# Tuning a minibinder against the type VI secretion needle protein Hcp

The target, Hcp from Cytophagales: MASFSAFFNAAGSGDCEVVKCSYSFNQAIDDKGRPSSKVQGGTIDVTIVSTDSAALTSWMLDPYKRESGKITFKRIDQDSTLKEISFEEAYCVSYQEQFDARGADTNTSMILSLTISANKINANGAVLDNKWV

The starting 70-residue minibinder: GGTLTARATFDREGDGSVERVRRTADGEERRTVSVDRPSDRMMDLMFALVAEPARLEELFERFAAAVAAN

Predicted complex (target, then binder):
């Protein structure tokens, strides 16, 4: 049995430990449940341990700033397999800073939750390109 | 018409899940498969779901089968 850990780096922030992340897509489908449009946008929700990065803070606070970044997955119990999801020309479309009052985790009392909308996502070699203007 | 939404989630405890939601005029079908400490294969399937959305149904069922066999 194996597990992964993940690190977030965006806007030159350096690696930030990921508490939780998810990514999603949607698309239109016909009446039989089959795809009827191109996949629409990748949205990444990530919760990280609080960081002291002016660049990341600037990105989080500016709704029009586009940045690039990545989430790197590493196996905890072996020196092996690195997987990566990267994004380009991405906006931070929401953020929330919160105190994890009930966490047993010694790493943080303050965490940041970000929602990221990206023009292009590269998931371990496969590219989803929204082709924004 | 309708929409198909998929979401893959991973957390620091090493838990993973994939949720598929299909919404049509006839209603909503929602299915979630969760696993504690997914194997390498399970992680590969979670990444493939994001990278190859045209294969969502196939990859989701393969992920579900891999979790059930664990």
């Amino acid at each position: 049995m194996a597990s992964f850990s993940a690190f977030f780096n965006a806007a030159g922030s350096g690696d930030c430990e990921v508490v939780k992340c998810s990514y999603s897509f949607n698309q239109a489908i016909d009446d039989k449940g089959r795809p009827s449009s191109k996949v629409q946008g990748g949205t990444i929700d990530v919760t990280i341990v609080s960081t002291d990065s002016a660049a990341l803070t600037s990105w989080m606070l500016d709704p029009y700033k586009r940045e690039s970044g990545k989430i790197t997955f590493k196996r905890i119990d072996q020196d092996s397999t690195l997987k990566e999801i990267s994004f380009e020309e991405a906006y931070c479309v929401s953020y929330q800073e919160q105190f994890d009052a009930r966490g047993a985790d010694t790493n943080t009392s303050m965490i940041l939750s970000l929602t990221i909308s990206a023009n292009k996502i590269n998931a371990n070699g496969a590219v989803l390109d929204n082709k924004w203007v | 018409g309708g929409t198909l939404t998929a979401r893959a989630t991973f957390d620091r405890e090493g838990d993973g899940s994939v949720e598929r939601v299909r919404r049509t005029a006839d209603g909503e079908e929602r299915r979630t498969v969760s696993v504690d400490r997914p194997s390498d294969r399970m992680m590969d399937l979670m990444f493939a779901l994001v990278a190859e959305p045209a294969r969502l149904e196939e990859l989701f069922e393969r992920f579900a089968a891999a979790v059930a066999a664990n």

The binder's first strand pairs, backbone to backbone, with the target's stretch from Val19 to Ile29. Alongside it, the binder's first helix and nearby residues cover a hydrophobic surface that includes target Phe4, Tyr23, Phe25, Phe73 and Ile85, with target Arg75 and Lys83 at the rim.

All structures and binding outcomes here are computed, and none is measured. Each candidate mutates the incumbent, meaning the best binder so far, and is compared with it.

## Candidate 1: Gly1 and Ala8

If histidine in place of Gly1 and lysine in place of Ala8 are engineered into this binder, the target is predicted to find it an essentially unchanged partner. His1 loses glycine's backbone hydrogen bond to target Asp31. Lys8 gives up alanine's packing against target Tyr23 but keeps the backbone bond to it, so the strand pairing holds.

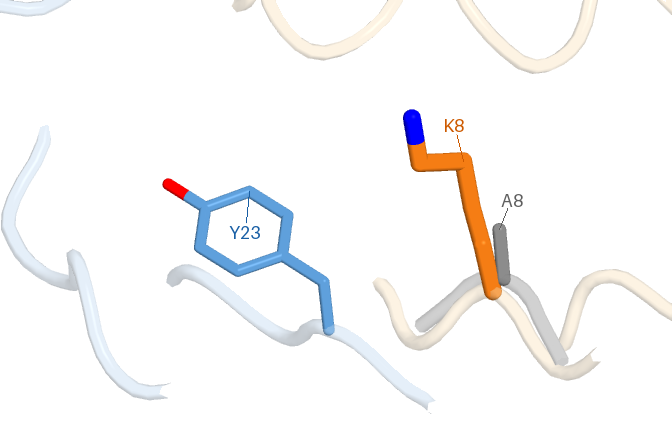
Lysine in place of Ala8 beside target Tyr23, with the old side chain gray, the new one orange and the target blue. These views use one predicted model apiece and draw its polar contacts as dashes; the text follows the consensus of the predictions, so the two can differ.

## Candidate 2: Asp40

Introduce lysine in place of Asp40 and what you get is no real shift in predicted binding. This helix position trades a salt bridge with target Arg75 for a glancing contact, while binder Arg37 gains a hydrogen bond to the backbone of target Met1. The salt bridge seems dispensable, as often happens where water competes for the charges.

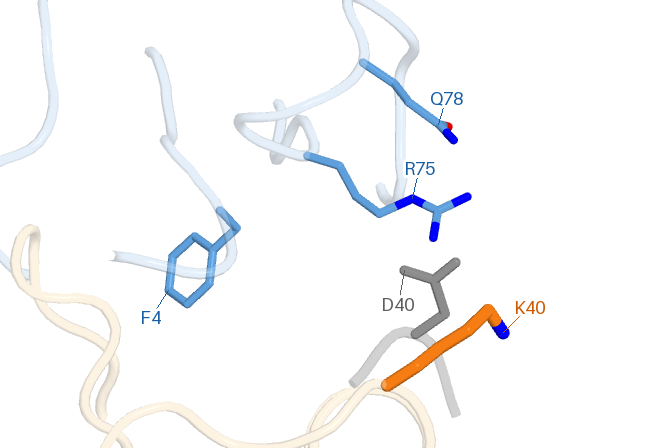
Lysine in place of Asp40, with target Phe4, Arg75 and Gln78.

## Candidate 3: Gly1 and Arg12

What alanine in place of Gly1 and threonine in place of Arg12 produce is practically unaltered binding in the model. Ala1 still bonds to target Asp31. Thr12 loses the loop's salt bridge to target Glu17, but keeps the backbone pairing with target Val19 and adds a hydrogen bond to that backbone, which may compensate.

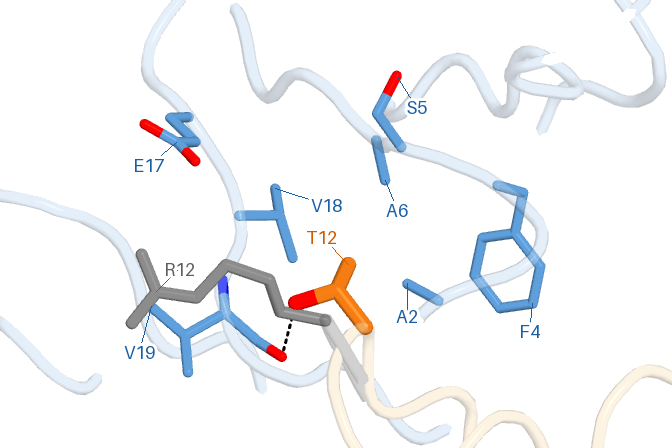
Threonine in place of Arg12, with target residues including Glu17, Val18 and Val19.

## Candidate 4: Leu4

The binder receives asparagine in place of Leu4, and the predicted outcome for binding is no appreciable change. Like leucine, asparagine pairs through its backbone with target Gln27 and rests against target Ile29. A polar side chain of similar size apparently serves this strand position just as well.

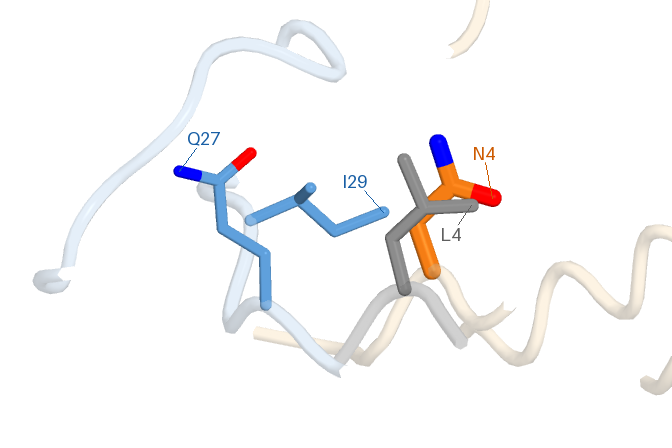
Asparagine in place of Leu4, with target Gln27 and Ile29.

## Candidate 5: Gly14

The modelled interaction between the target and the variant with leucine in place of Gly14 is largely unaffected. Glycine, in the second strand, only grazes target Phe4, and leucine finds no lasting contact. Extra hydrophobic bulk presumably earns nothing without a surface to bury it against.

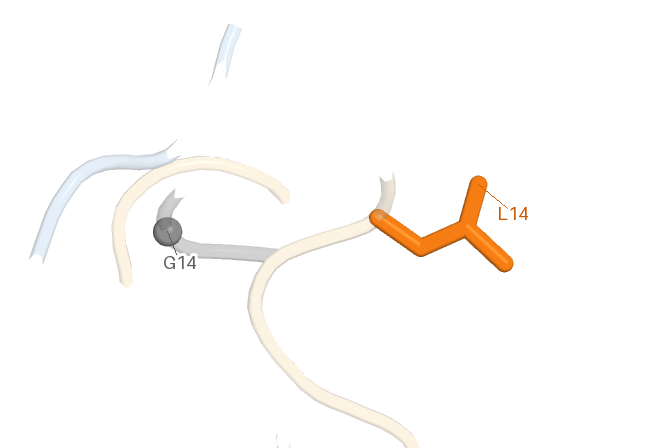
Leucine in place of Gly14, with the old binder overlaid on the new pose and no target residue near enough to draw.

## Candidate 6: Ala51

With arginine in place of Ala51, the target is expected to find the binder much the same partner. Either side chain lies against target Ala126 from the end of the first helix, and binder Leu49 now meets target Phe25. The added charge forms no salt bridge, which may be why it brings nothing.

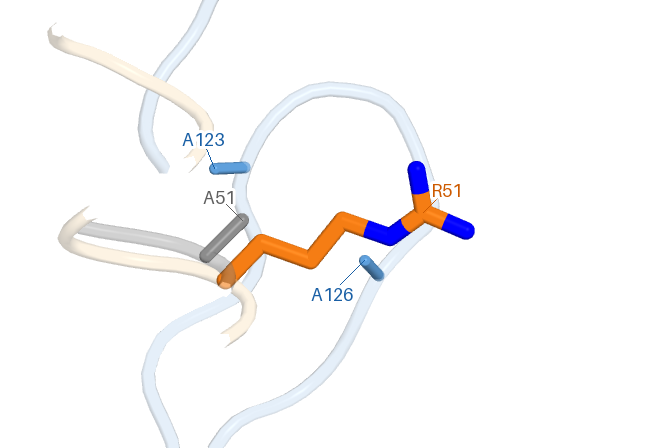
Arginine in place of Ala51, with target Ala123 and Ala126.

## Candidate 7: Arg22 and Asp36

Introduce leucine in place of Arg22 and tyrosine in place of Asp36, and you get a decline in predicted binding. Position 22, in the second strand, still touches target Ile29, while position 36, in the third, has no stable target contact either way.

Elsewhere, binder Phe10 gains neighbors, but binder Asp11, Arg37 and Pro53 lose their packing with target Lys20, Ser3 and Phe25, respectively. The binder may be sitting differently, though neither mutation can be singled out.

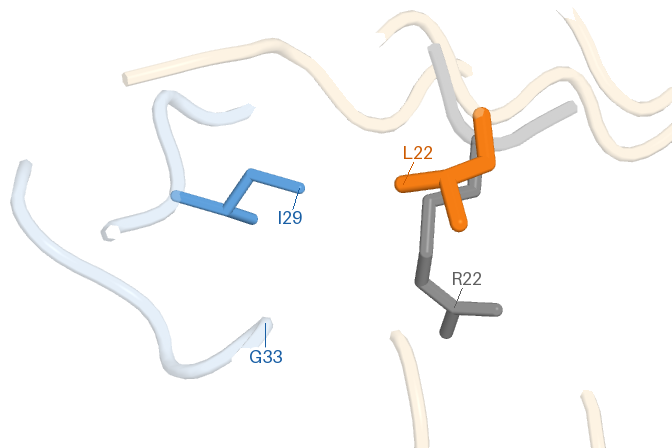
Leucine in place of Arg22, with target Ile29 and Gly33.

## Candidate 8: Asp44

What isoleucine in place of Asp44 produces is about the same computed binding. The helix's salt bridge to target Lys83 becomes a packing contact with that residue. Lysine has a long hydrocarbon stem beneath its charge, so it can plausibly accommodate either kind of neighbor.

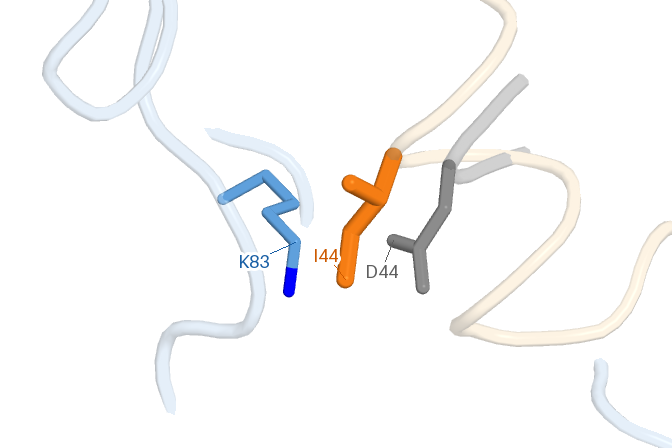
Isoleucine in place of Asp44, with target Lys83.

## Candidate 9: Thr5 and Arg37

The binder takes serine in place of Thr5 and asparagine in place of Arg37, and the predicted outcome is an improvement in binding. In the first strand, Ser5 settles against target Asn26, which threonine only brushes. In the loop before the helix, arginine's contacts with target Met1 and Ser3 give way to asparagine's with Ala2 and Ser3, including a hydrogen bond to the Ser3 backbone.

A short amide suits an available backbone group, but the credit belongs to the pair. Both mutations carry forward as this candidate replaces the starting design.

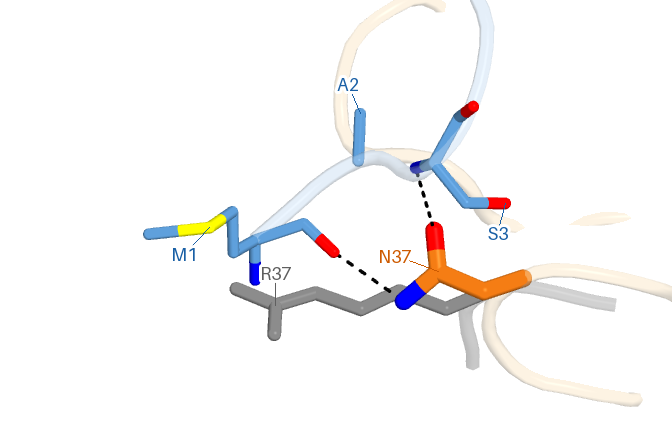
Asparagine in place of Arg37, with target Met1, Ala2 and Ser3.

## Candidate 10: Val50

The predicted interaction is essentially unaffected by isoleucine in place of Val50. Both helix residues sit against target Tyr23 and Ala123. Ile50 adds a backbone hydrogen bond to Tyr23, and binder Pro53 reaches target Leu128, yet valine seems to fill the spot adequately and is retained.

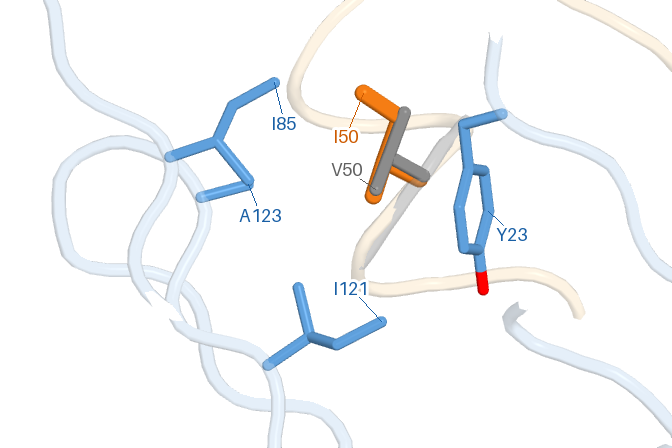
Isoleucine in place of Val50, with target Tyr23, Ile85, Ile121 and Ala123.

## Candidate 11: Ala51

If arginine in place of Ala51 is built into the current incumbent, the target is again predicted to find it an equivalent partner. The contact with target Ala126 persists, still without a salt bridge, while binder Met43 slips off target Phe73. Alanine stays.

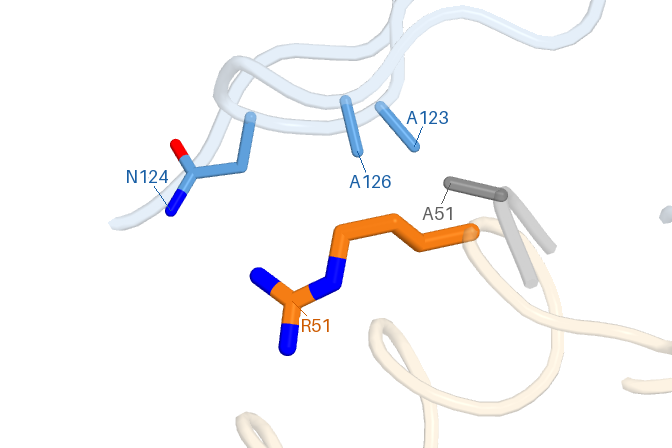
Arginine in place of Ala51, with target Ala123, Asn124 and Ala126.

## Candidate 12: Ala6

Put methionine in place of the binder's Ala6 and you get no notable shift in modelled binding. The backbone bond to target Phe25 survives, but packing against it is lost, so the longer side chain apparently finds no pocket. Other changes may cancel out: binder Val50 gains target Phe25, for example, while binder Ser5 loses target Asn26.

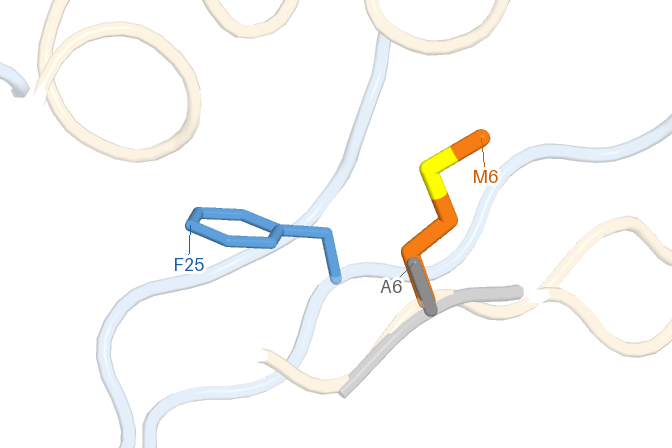
Methionine in place of Ala6, with target Phe25.

## Candidate 13: Met43 and Phe47

What isoleucine in place of Met43 and arginine in place of Phe47 produce is weaker predicted binding. Ile43 keeps target Phe4 but loses Phe73. Arg47 loses the ring's contacts with target Phe73 and Ile85 and brings a positive charge close to target Lys83. Poorer hydrophobic coverage by the helix and charge repulsion are both likely costs, although each mutation's share is unknown.

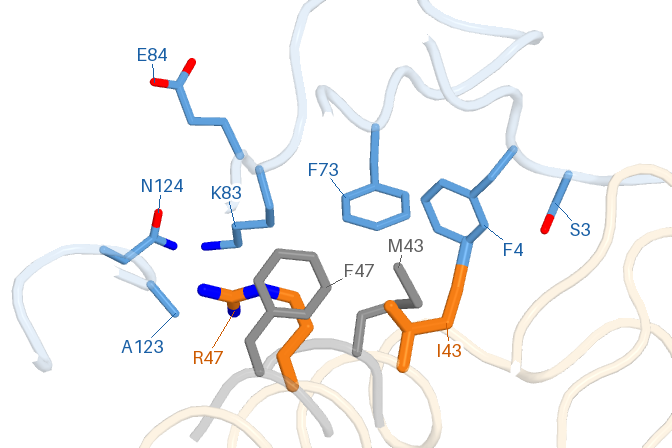
Arginine in place of Phe47 and isoleucine in place of Met43, with target residues including Phe4, Phe73 and Lys83.

## Candidate 14: Asp15 and Leu49

The mutations are arginine in place of Asp15 and isoleucine in place of Leu49, and the computed outcome is an improvement in binding. Position 15, in the second strand, has no lasting target contact before or after, and helix position 49 only skims target Phe25 in both.

Elsewhere, binder Asp44 gains a hydrogen bond to target Asn124, and binder Glu52 meets target Ala126. The mutated residues' own contacts do not explain the gain, so it may be indirect. Both mutations join the incumbent.

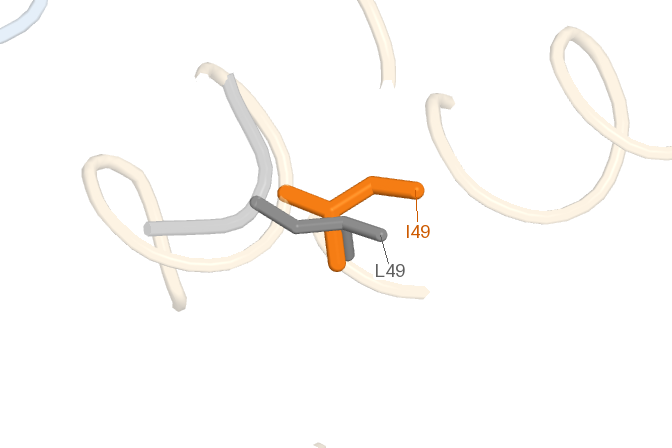
Isoleucine in place of Leu49, with no target residue near enough to draw.

## Candidate 15: Gly2 and Arg7

With phenylalanine in place of Gly2 and histidine in place of Arg7, the predicted interaction suffers. Phe2 keeps its strand pairing with target Ile29 and adds packing there. His7 still lies over target Ser22 and Ser24, but loses arginine's hydrogen bond to Ser22 and salt bridge to target Asp45.

Histidine is shorter and mostly neutral, making it a reasonable suspect. However, binder Arg22 also loses target Ile29, so crowding by Phe2 could contribute.

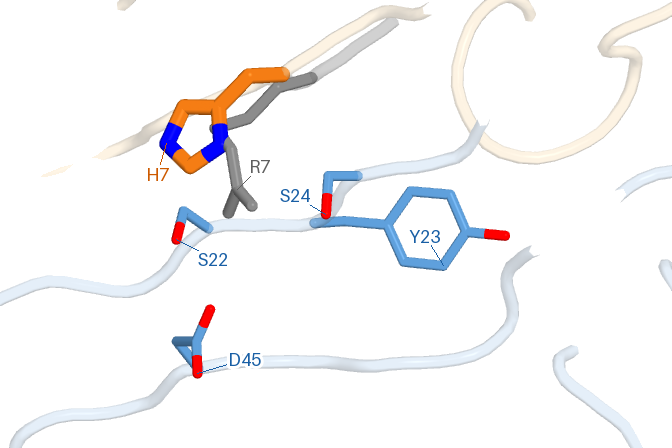
Histidine in place of Arg7, with target Ser22, Tyr23, Ser24 and Asp45.

## Candidate 16: Thr9 and Phe10

If the binder carries tyrosine in place of Thr9 and valine in place of Phe10, the target is expected to find it a comparable partner. Tyr9 touches target Lys20 and Ser22 as threonine does. Val10 loses packing with target Cys21 but keeps the backbone bond and still reaches target Phe4 and Phe73, suggesting that a smaller hydrophobic residue can serve here.

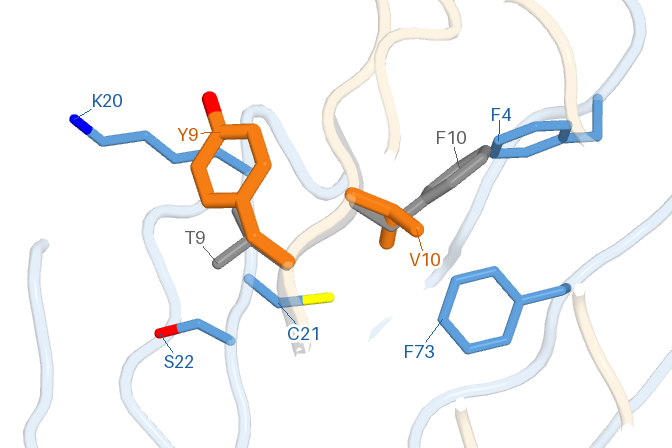
Valine in place of Phe10 and tyrosine in place of Thr9, with target Phe4, Lys20, Cys21, Ser22 and Phe73.

## Candidate 17: Ala8

Introduce leucine in place of Ala8 and what you get is an improvement in predicted binding. The position's own contact is unchanged, a backbone bond to target Tyr23. The gains appear along the helix, where binder Phe47, Ile49 and Val50 pick up target Glu84, Phe25 and Ala123, respectively. Some contacts fade, including binder Asp44's bond to target Asn124.

Leucine may help seat the helix against the strand and the target, a job that the charged lysine of candidate 1 would suit less well. That mechanism is an inference, but the gain belongs to this single mutation, which is kept.

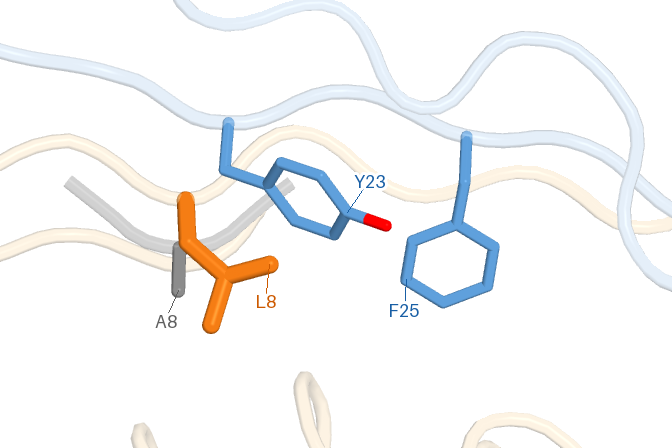
Leucine in place of Ala8, with target Tyr23 and Phe25.

## Candidate 18: Phe47

What leucine in place of Phe47 produces is nearly unaltered binding in the model. Leucine loses target Phe73 and Glu84 but holds Lys83 and Ile85. Set beside candidate 13, this suggests that hydrophobic character matters more here than an aromatic ring. The incumbent keeps phenylalanine.

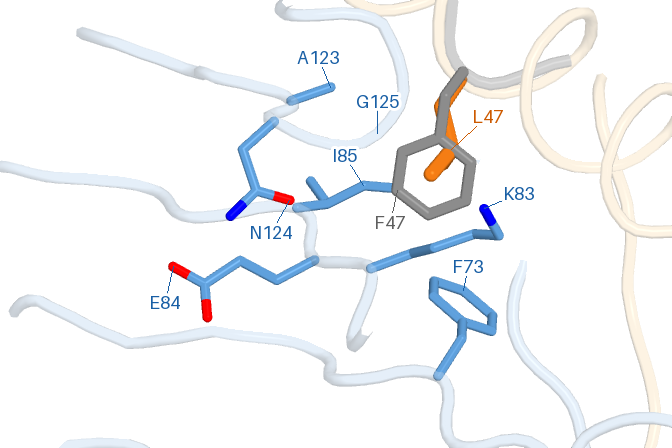
Leucine in place of Phe47, with target residues including Phe73, Lys83, Glu84 and Ile85.

## Candidate 19: Asp44 and Ile49

The helix receives glycine in place of Asp44 and proline in place of Ile49, and the predicted outcome for binding is a decline. Gly44 loses the salt bridge to target Lys83, while Pro49 still touches target Phe25. Candidate 8 tolerates losing that bridge, but glycine offers no packing in exchange. Both new residues also tend to destabilize helices, a plausible cause that cannot be assigned to either alone.

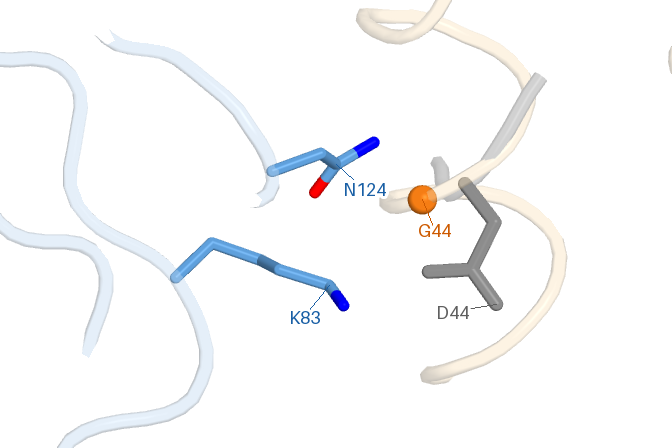
Glycine in place of Asp44, with target Lys83 and Asn124.

## The resulting design and what Hcp wants

Candidate 17 is the overall best: GGTLSARLTFDREGRGSVERVRRTADGEERRTVSVDNPSDRMMDLMFAIVAEPARLEELFERFAAAVAAN

It differs from the start by Ser5, Leu8, Arg15, Asn37 and Ile49. The predictions rank it far above the starting design and model its interface with confidence.

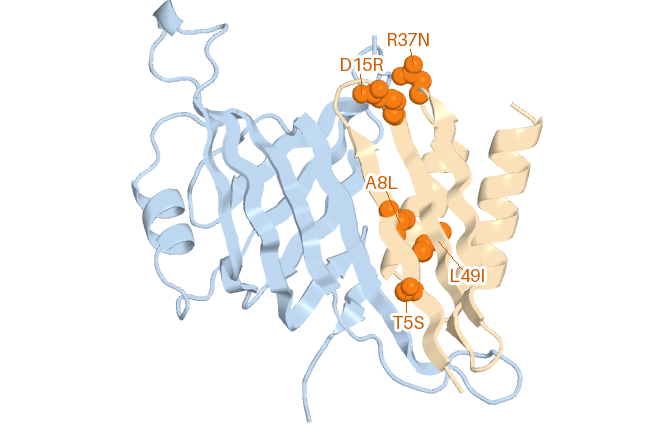
The whole final complex, with the target pale blue, the binder pale orange and side chains that differ from the start as orange spheres.

The predictions favor a binder that extends the target's sheet through backbone bonds at binder positions 2, 4, 6, 8, 10 and 12. Many of those side chains can vary, but leucine is preferred over alanine at 8, and both residues tried at 10 are hydrophobic and reach target Phe4 and Phe73. The favored design keeps arginine at 7, facing target Ser22 and Asp45.

They also favor an intact helix with hydrophobic side chains at binder positions 43, 47 and 50, covering target Phe4, Phe73, Ile85 and Tyr23. Binder Ser5 with Asn37, and Arg15 with Ile49, are supported only as pairs. The salt bridges from binder positions 12, 40 and 44 each look replaceable.

The changes to avoid all come from double mutants, so the blame is provisional: arginine at 47 near target Lys83 with isoleucine at 43, histidine at 7 with phenylalanine at 2, leucine at 22 with tyrosine at 36, and glycine with proline in the binding helix.